# Recognition of a gibberellin regulated protein by an antibody Fv

A tyrosine on a helix of this gibberellin regulated protein, from the flowering plants (Mesangiospermae), meets both chains of the starting antibody Fv, offering a ring for packing and a hydroxyl for hydrogen bonding. Other aromatic residues and several lysines surround it.

Target sequence: MLSEKAKELENPSGPIHKEGGEGSLTIGQCPAACNVRCSATSHKKPCLFYCNYCCNKCLCVPSGTYGHKEECPCYNNWKTQEGGPKCP

Starting Fv: VH: EVQLLESGGGLVQPGGSLRLSCAASGFTISSYYMMWVRQAPGKGLEWVSGIAPSSSQTVYADSVKGRFTISRDNSKNTLYLQMNSLRAEDTAVYYCAYEDIDVDDDEFETIWGQGTMVTVSS VL: DIQMTQSPSTLSASVGDRVTITCRASQSVLELLAWYQQKPGKAPKLLIYKASSLASGVPSRFSGSGSGTEFTLTISSLQPDDFATYYCQQSFLRYTFGQGTKVEIK

In silico complex, binder last:
């Protein structure tokens, strides 16, 4: 049965690309990117929720566990009604 | 006060093309995630495509990828769905919608249009 | 894609009944799960988002629970306005709706 191996071989296997910008992730890469992004916070559950919500639409997650949001303009520019950041 | 109005539906032959429009009033579509959701007669809801706020990032369901193109014209405050290579299974009511979640107030907002019917039949 | 399976497909109930609808995801969707209500000829209406948060203007008899792969929508005391079709929807990987649960008058 090759379908599972073919999926693994056809998907980019590397770590999350911090220099890719918008659209640099496939939709399937969002969970792993968000696991990394949210790995340092004690508020993991809300972080994962909003990270995956934003990545599902922007196809980008900033590198590291904080900051670097300029790498992902869609992610970075998405603001709450009060003007604060929506995406972690 | 906020409204979405779809138009452009109709009868089309298999293999044909159709462009749907969704005119927005009461808000600026470039600030929101906009999407198309369809519902075949007597069937459930199926998400078709979405376009990210303030960007050209687009996402498609596998069933329409390569055949449909979502876009928006911010100067006209209008969302579009270009449908090519239409098939009988594309027959559905097509809804335009937006969604937004406000993390500060933990509020979720969605607005849907009334839908426009697309019939693909010989 | 993540498959969303609702049960039951059809449910007959009387006014005042407690109604429970379940939704199972083929893989974890965390809490990126919403519930919609739809009446014939109308667009869907949001009831629950984030698995358990009640949308603005929705009566408190509606509640949602669950996380990961199993979710429940509960109507604590069914009212005449609640006879409709209900859909769960995940937004963890793109968007997938369940096939729907029609709640009919008994």
């Amino acid at each position: 049965m090759l379908s599972e191996k073919a999926k693994e071989l056809e998907n980019p296997s590397g770590p999350i690309h911090k220099e890719g910008g918008e659209g640099s992730l496939t939709i399937g890469q969002c969970p792993a990117a968000c696991n990394v992004r949210c790995s340092a916070t004690s508020h993991k559950k809300p972080c994962l929720f909003y990270c995956n919500y934003c990545c599902n639409k922007c196809l980008c997650v900033p590198s590291g566990t904080y900051g670097h949001k300029e790498e992902c303009p869609c992610y970075n520019n998405w603001k709450t009604q009060e003007g604060g950041p929506k995406c972690p | 006060e906020v409204q979405l109005l779809e138009s452009g539906g109709g009868l089309v032959q298999p293999g044909g093309s159709l462009r749907l429009s969704c005119a927005a009033s009461g808000f600026t579509i470039s600030s929101y995630y906009m999407m198309w959701v369809r519902q075949a007669p007597g069937k459930g809801l199926e998400w078709v495509s979405g376009i990210a706020p303030s960007s050209s990032q687009t996402v498609y369901a596998d069933s329409v990828k390569g055949r449909f193109t979502i876009s928006r014209d911010n100067s006209k405050n209008t969302l579009y769905l270009q449908m090519n290579s239409l098939r009988a299974e594309d027959t559905a009511v097509y809804y335009c919608a937006y969604e937004d979640i406000d993390v500060d107030d933990d509020e979720f907002e969605t607005i849907w249009g009334q839908g426009t019917m697309v019939t693909v039949s010989s | 894609d993540i498959q969303m399976t609702q049960s039951p497909s059809t449910l007959s109930a009387s006014v005042g009944d407690r109604v429970t609808i379940t939704c199972r995801a083929s893989q974890s969707v965390l809490e990126l799960l919403a519930w919609y209500q739809q009446k014939p000829g109308k667009a869907p209406k949001l009831l629950i988002y984030k698995a358990s948060s009640l949308a603005s203007g929705v009566p408190s008899r509606f509640s949602g629970s669950g996380s990961g792969t199993e979710f429940t929508l509960t109507i604590s005391s069914l009212q005449p306005d609640d006879f409709a079709t209900y859909y769960c929807q995940q937004s963890f990987l793109r968007y997938t709706f369940g096939q729907g649960t029609k709640v009919e008058i008994k």

None of these binders has been made or assayed; structures and binding effects alike are predictions. Numbering is sequential along each chain and follows no antibody scheme. Binder residues are marked VH or VL, and unmarked residues belong to the target.

Initially, that tyrosine, Tyr53, hydrogen-bonds to VH Glu99 and lies against VH Ile101 and VL Leu32. Target Lys45, Lys57 and Lys86 form salt bridges with VL Glu31, VH Glu99 and VH Asp100, respectively.

## 1. VH Ser55Asp/VL Leu93Met

With VH Ser55Asp/VL Leu93Met, predicted affinity rises over the starting design. VH Ser55 only grazes the target, and the aspartate finds no steady partner. In CDR-L3, methionine keeps leucine's contact with Ile27 but loses Pro31.

The pose shifts: VH Ser31 gains a backbone hydrogen bond to Lys86, VH Ile101 packs against that lysine, and VH Glu99 trades its Lys57 salt bridge for packing against Tyr53. This rearrangement may explain the gain, though neither change can be credited alone. Both are carried forward.

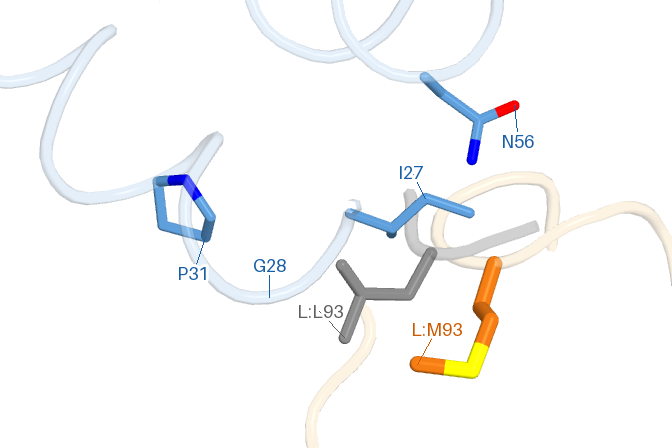
VL Leu93Met near Ile27 and Pro31, with the old side chain gray, the new one orange and target residues blue. These views use one predicted model apiece and draw its polar contacts as dashes; the discussion ignores those that don't recur across predictions.

## 2. VH Ala52Glu/VH Glu99Trp

The calculation strongly disfavors VH Ala52Glu/VH Glu99Trp. In the best design so far, the alanine lightly touches Cys74 and the glutamate hydrogen-bonds to Tyr53. The candidate cannot be placed reliably, so its contacts are unknown. Added bulk and the loss of a hydrogen-bond acceptor for Tyr53 are plausible causes.

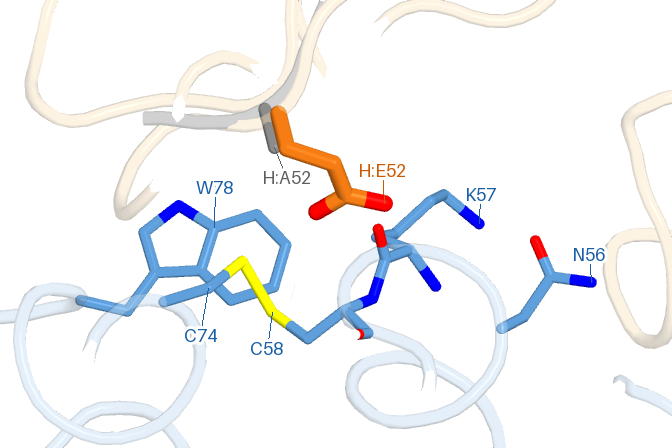
VH Ala52Glu, laid onto the earlier pose, near target Lys57, Cys74 and Trp78.

## 3. VH Pro53Ile/VL Leu32Phe

Predicted affinity falls sharply with VH Pro53Ile/VL Leu32Phe. The CDR-H2 isoleucine retains proline's contact with Trp78 and adds Cys74, while the CDR-L1 phenylalanine meets Phe49, Asn52 and Tyr53 just as leucine does. The losses lie elsewhere, including backbone hydrogen bonds from VH Ser31 to Lys86 and from VH Glu107 to Tyr50. Larger side chains may keep their own partners while disturbing the wider fit.

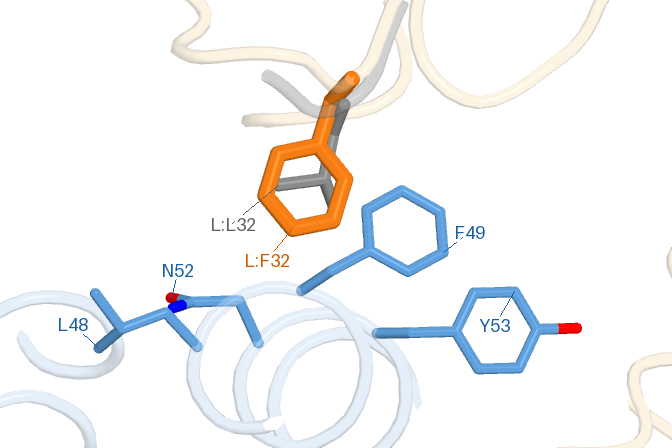
VL Leu32Phe beside target Phe49, Asn52 and Tyr53.

## 4. VH Pro53Ile

On its own, VH Pro53Ile scores below the best design so far. Isoleucine reaches Cys74 and Asn77 as well as Trp78, yet the same backbone hydrogen bonds disappear, and VH Asp102 approaches the like-charged Glu82. Proline's rigidity may help seat the Fv. The milder loss suggests that VL Leu32Phe adds a cost of its own in candidate 3.

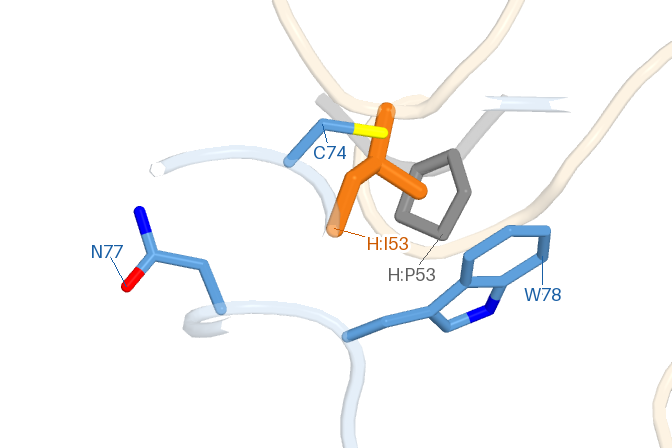
VH Pro53Ile with target Cys74, Asn77 and Trp78.

## 5. VH Val103Thr

The predicted effect of VH Val103Thr is negative. This CDR-H3 valine nestles against Tyr50, Lys86, Cys87 and Pro88, whereas threonine retains only Tyr50 and Lys86. Because the two side chains are nearly the same shape, the likely difficulty is polarity: a hydroxyl replaces a methyl group against a largely nonpolar surface.

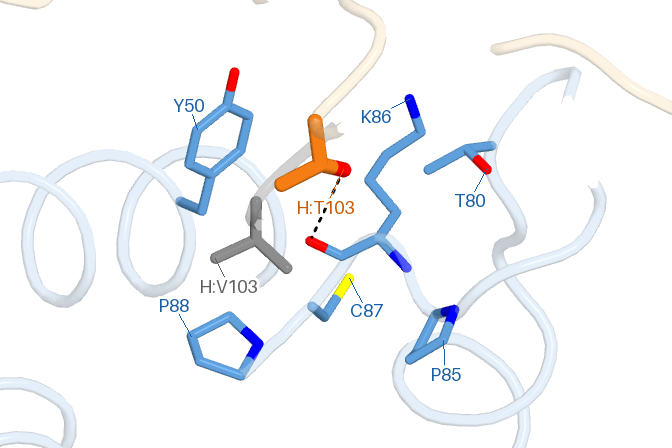
VH Val103Thr among target Tyr50, Lys86, Cys87 and Pro88.

## 6. VH Asp106Asn/VL Ser91His

VH Asp106Asn/VL Ser91His decreases predicted affinity. The aspartate rests against Pro46 and hydrogen-bonds to Tyr50, but asparagine holds neither, perhaps because a neutral amide is a weaker acceptor. Histidine packs against Tyr53, where serine only skims Asn56 and Lys57. That new contact does not rescue the pair, whose separate effects are unresolved.

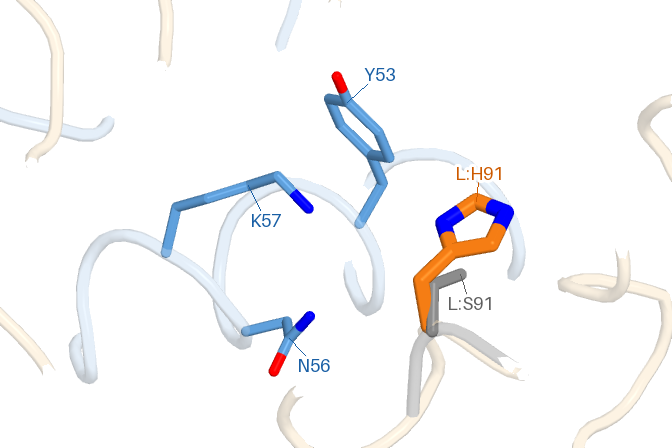
VL Ser91His near target Tyr53, Asn56 and Lys57.

## 7. VH Asp100Gln/VH Phe108Met

The pair VH Asp100Gln/VH Phe108Met is disfavored by the calculation. Glutamine exchanges the Lys86 salt bridge for a hydrogen bond to the Lys79 backbone. Methionine fails to reproduce phenylalanine's packing against Phe49 and Tyr53. The pose also moves, and VH Glu99 loses Tyr53. Either the missing charge or the missing ring could be responsible.

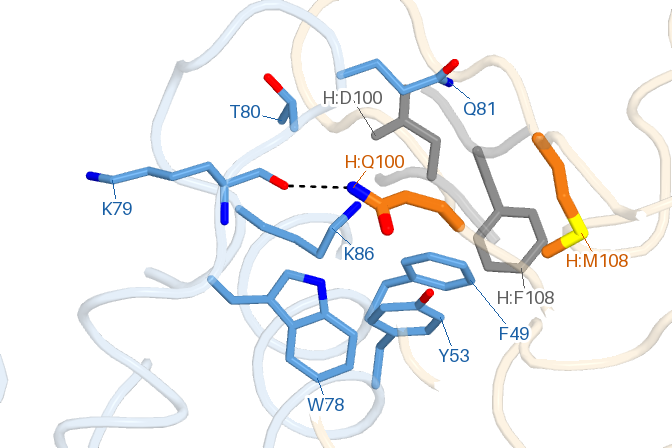
VH Asp100Gln/VH Phe108Met with target Phe49, Tyr53, Lys79 and Lys86.

## 8. VH Ser31Phe/VL Tyr95Lys

For VH Ser31Phe/VL Tyr95Lys, the predicted effect is strongly negative. The CDR-H1 phenylalanine makes no lasting contact, and the backbone hydrogen bond to Lys86 is lost. VL Tyr95 both packs against Lys57 and hydrogen-bonds to it, while its replacement sets one positive charge beside another. Repulsion probably contributes, although the two changes are not separated.

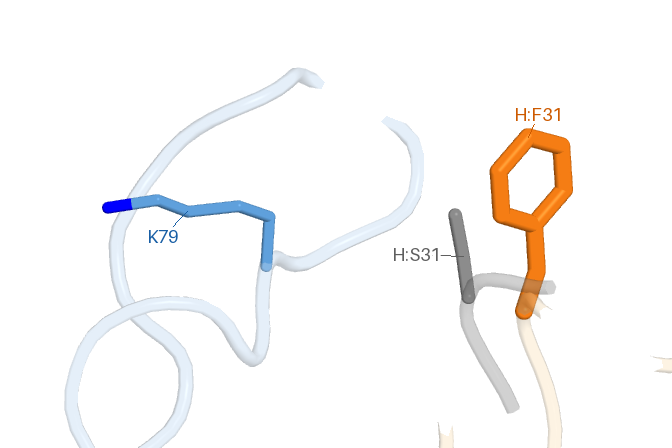
VH Ser31Phe near target Lys79.

## 9. VL Leu30Glu/VL Leu32Trp

The candidate bearing VL Leu30Glu/VL Leu32Trp scores far below the best design so far. Glutamate gives up leucine's packing against Pro31 and Asn52, and tryptophan keeps Asn52 and Tyr53 but loses Phe49. The neighboring salt bridge from VL Glu31 to Lys45 also breaks. This helical surface seems better matched by medium-sized aliphatic side chains.

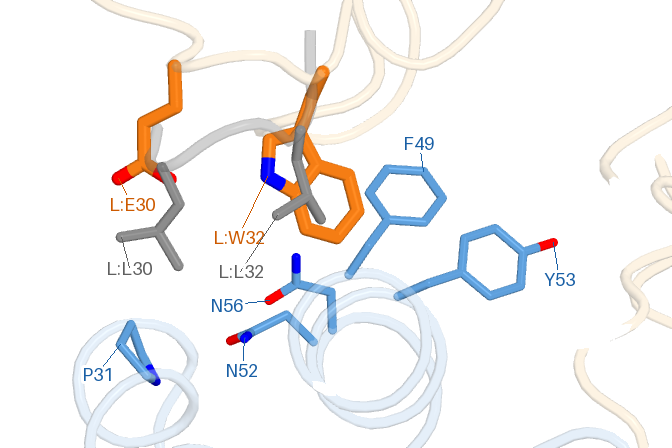
VL Leu30Glu/VL Leu32Trp with target Pro31, Phe49, Asn52 and Tyr53.

## 10. VL Arg94Gly

Predicted affinity decreases with VL Arg94Gly. Arginine makes only glancing contact with Ile27 and Asn56, and glycine actually gains a backbone hydrogen bond to Asn56. However, the Fv shifts, weakening its contact with Lys86 and Pro88 and bringing VH Asp55 near the acidic Glu22. Glycine's flexibility may loosen CDR-L3.

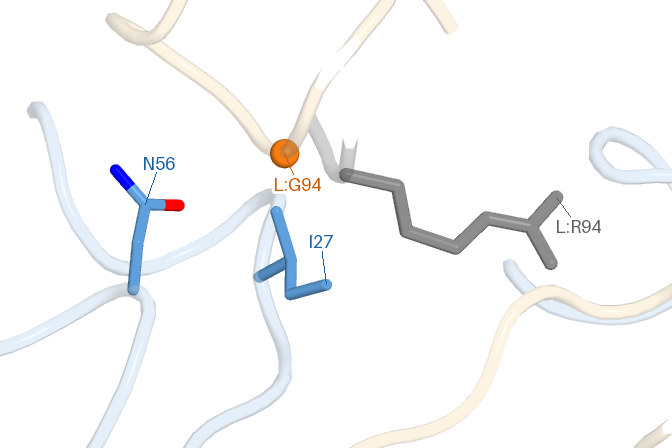
VL Arg94Gly beside target Ile27 and Asn56.

## 11. VH Tyr32Trp/VH Glu99Phe

VH Tyr32Trp/VH Glu99Phe brings a large fall in predicted affinity. Beforehand, the tyrosine brushes Trp78, Gln81 and Lys86, and the glutamate engages Tyr53. Afterward, no trustworthy pose emerges. As in candidate 2, an aromatic residue replaces VH Glu99, which points to a need for the carboxylate, though both candidates carry a second change.

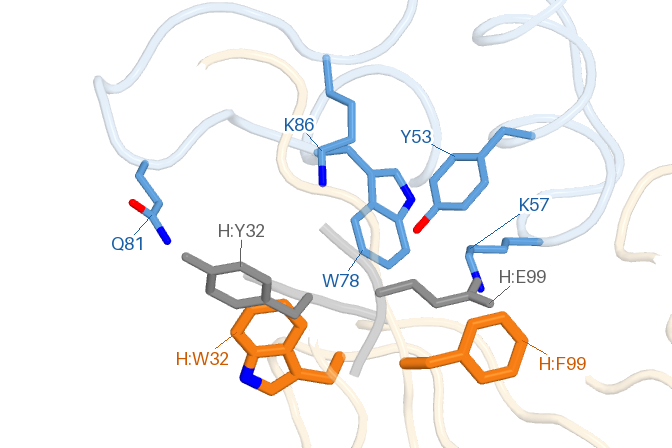
VH Tyr32Trp/VH Glu99Phe with target Tyr53, Lys57, Trp78, Gln81 and Lys86.

## 12. VH Phe108Met/VL Leu32Gly

Together, VH Phe108Met/VL Leu32Gly have a negative predicted effect. Both original residues lie against Phe49 and Tyr53. In the shifted pose, methionine has no stable contact and glycine scarcely reaches Phe49. Uncovering this aromatic patch from both chains is the likely cost.

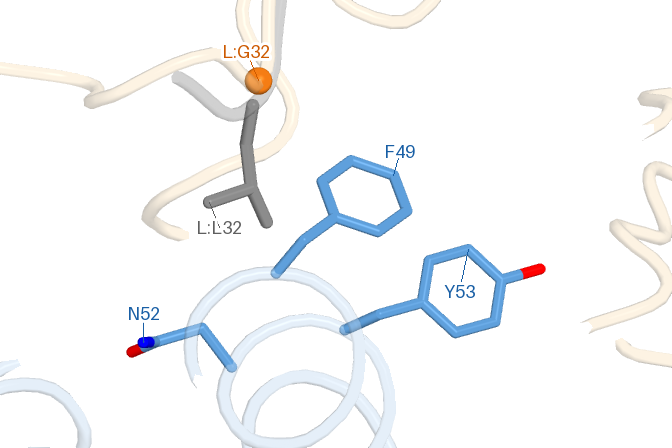
VL Leu32Gly facing target Phe49, Asn52 and Tyr53.

## 13. VH Val103Met

With VH Val103Met, predicted affinity falls. Like threonine, methionine keeps Tyr50 and Lys86 but loses valine's contacts with Cys87 and Pro88. Hydrophobicity alone therefore appears insufficient: the two substitutions suggest that this niche prefers a side chain both compact and nonpolar.

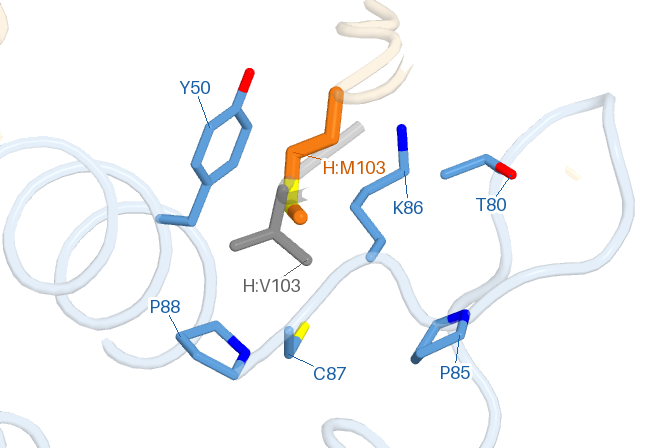
VH Val103Met among target Tyr50, Lys86, Cys87 and Pro88.

## 14. VH Ser56Ala/VH Asp106Phe

VH Ser56Ala/VH Asp106Phe is heavily disfavored by the calculation. The serine is marginal, just reaching Glu22 and Cys74, whereas the aspartate makes a hydrogen bond to Tyr50 that a phenyl ring cannot supply. This agrees with candidate 6, but without a dependable pose or an isolated change, the explanation remains tentative.

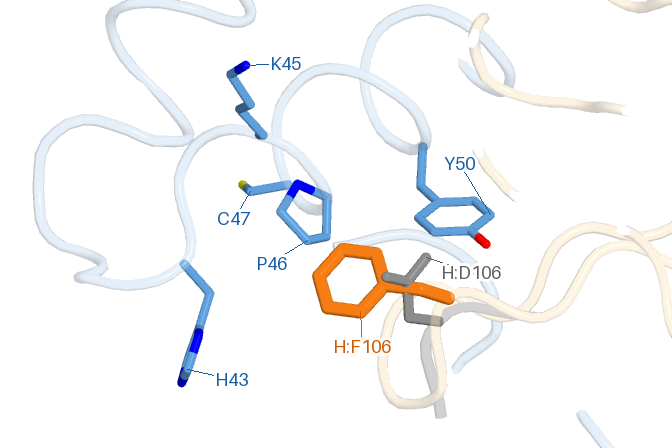
VH Asp106Phe, laid onto the earlier pose, near target Lys45, Pro46 and Tyr50.

## 15. VH Ile101Asp

The change VH Ile101Asp scores below the best design so far. Isoleucine packs among Tyr50, Tyr53 and Lys86. Aspartate instead hydrogen-bonds to Tyr53, touches Trp78 and forms a salt bridge with Lys86. Yet the pose shifts and VH Asp100 loses its own bridge to that lysine. An ion pair is merely relocated, apparently at the expense of hydrophobic packing.

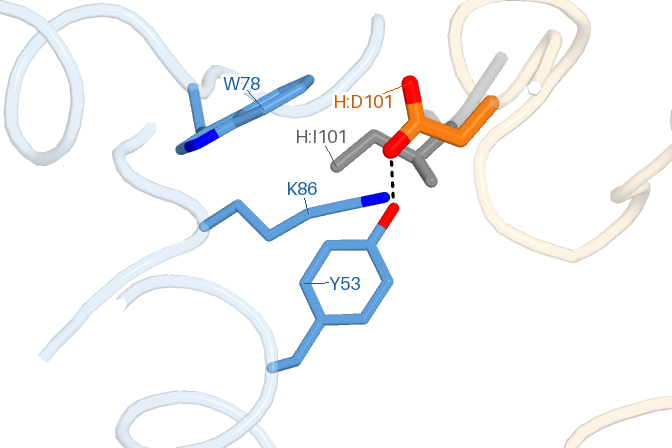
VH Ile101Asp, with the old binder laid onto the new pose, near target Tyr53, Trp78 and Lys86.

## 16. VH Asp105Lys

Predicted affinity increases with VH Asp105Lys. Neither side chain contacts the target steadily, so direct contacts do not explain the gain. Longer-range electrostatics might: CDR-H3 is very acidic, and this aspartate lies near Glu82 in the starting design. The change is carried forward.

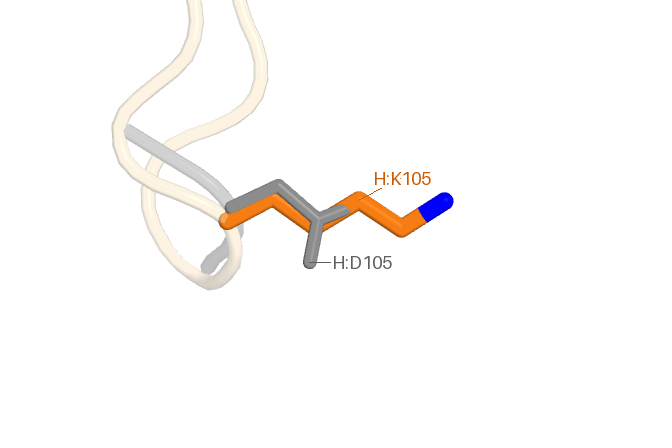
VH Asp105Lys, with no target residue close enough to be drawn.

## What the target wants from a binder

The best design overall is candidate 16, combining VH Ser55Asp/VH Asp105Lys/VL Leu93Met. It scores far above the starting design, and its interface is predicted with moderate confidence.

Final Fv: VH: EVQLLESGGGLVQPGGSLRLSCAASGFTISSYYMMWVRQAPGKGLEWVSGIAPSDSQTVYADSVKGRFTISRDNSKNTLYLQMNSLRAEDTAVYYCAYEDIDVDKDEFETIWGQGTMVTVSS VL: DIQMTQSPSTLSASVGDRVTITCRASQSVLELLAWYQQKPGKAPKLLIYKASSLASGVPSRFSGSGSGTEFTLTISSLQPDDFATYYCQQSFMRYTFGQGTKVEIK

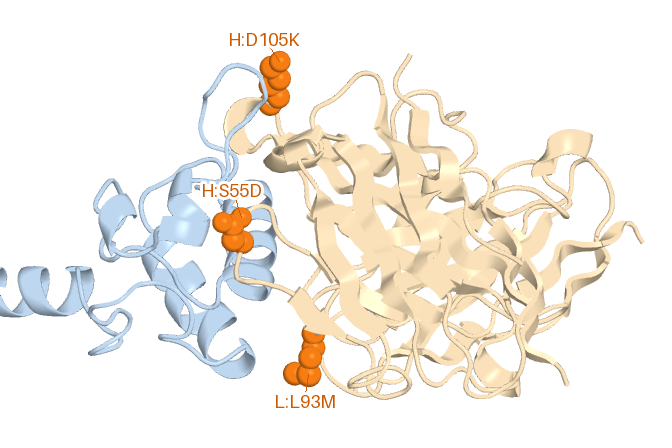
The final complex, with the target pale blue, the binder pale orange and side chains that differ from the start as orange spheres.

The predictions favor closely fitted nonpolar side chains over Phe49, Tyr50 and Tyr53, supplied by VH Ile101, the compact VH Val103, the aromatic VH Phe108 and VL Leu32. Toward the edges, VH Tyr33 and VH Pro53 cover Trp78, while VL Leu30, VL Phe92 and VL Met93 cover the patch around Ile27 and Pro31.

They also favor specific polar partners: carboxylates at VH Glu99 and VH Asp106 for Tyr53 and Tyr50, acids at VH Asp100 and VL Glu31 for Lys86 and Lys45, and VL Tyr95 for Lys57. Many of these preferences rest on paired changes or modelled contacts alone. The backbone hydrogen bond from VH Ser31 to Lys86 may mark a well-seated Fv, since every disfavored candidate with a reliable pose loses it.

The calculations argue against adding bulk or polarity to the aliphatic contacts, replacing the tyrosine-binding acids with rings, putting glycine in place of VL Arg94, and setting a positive charge beside Lys57. The predicted gains come from the periphery, with the central side chains left unchanged.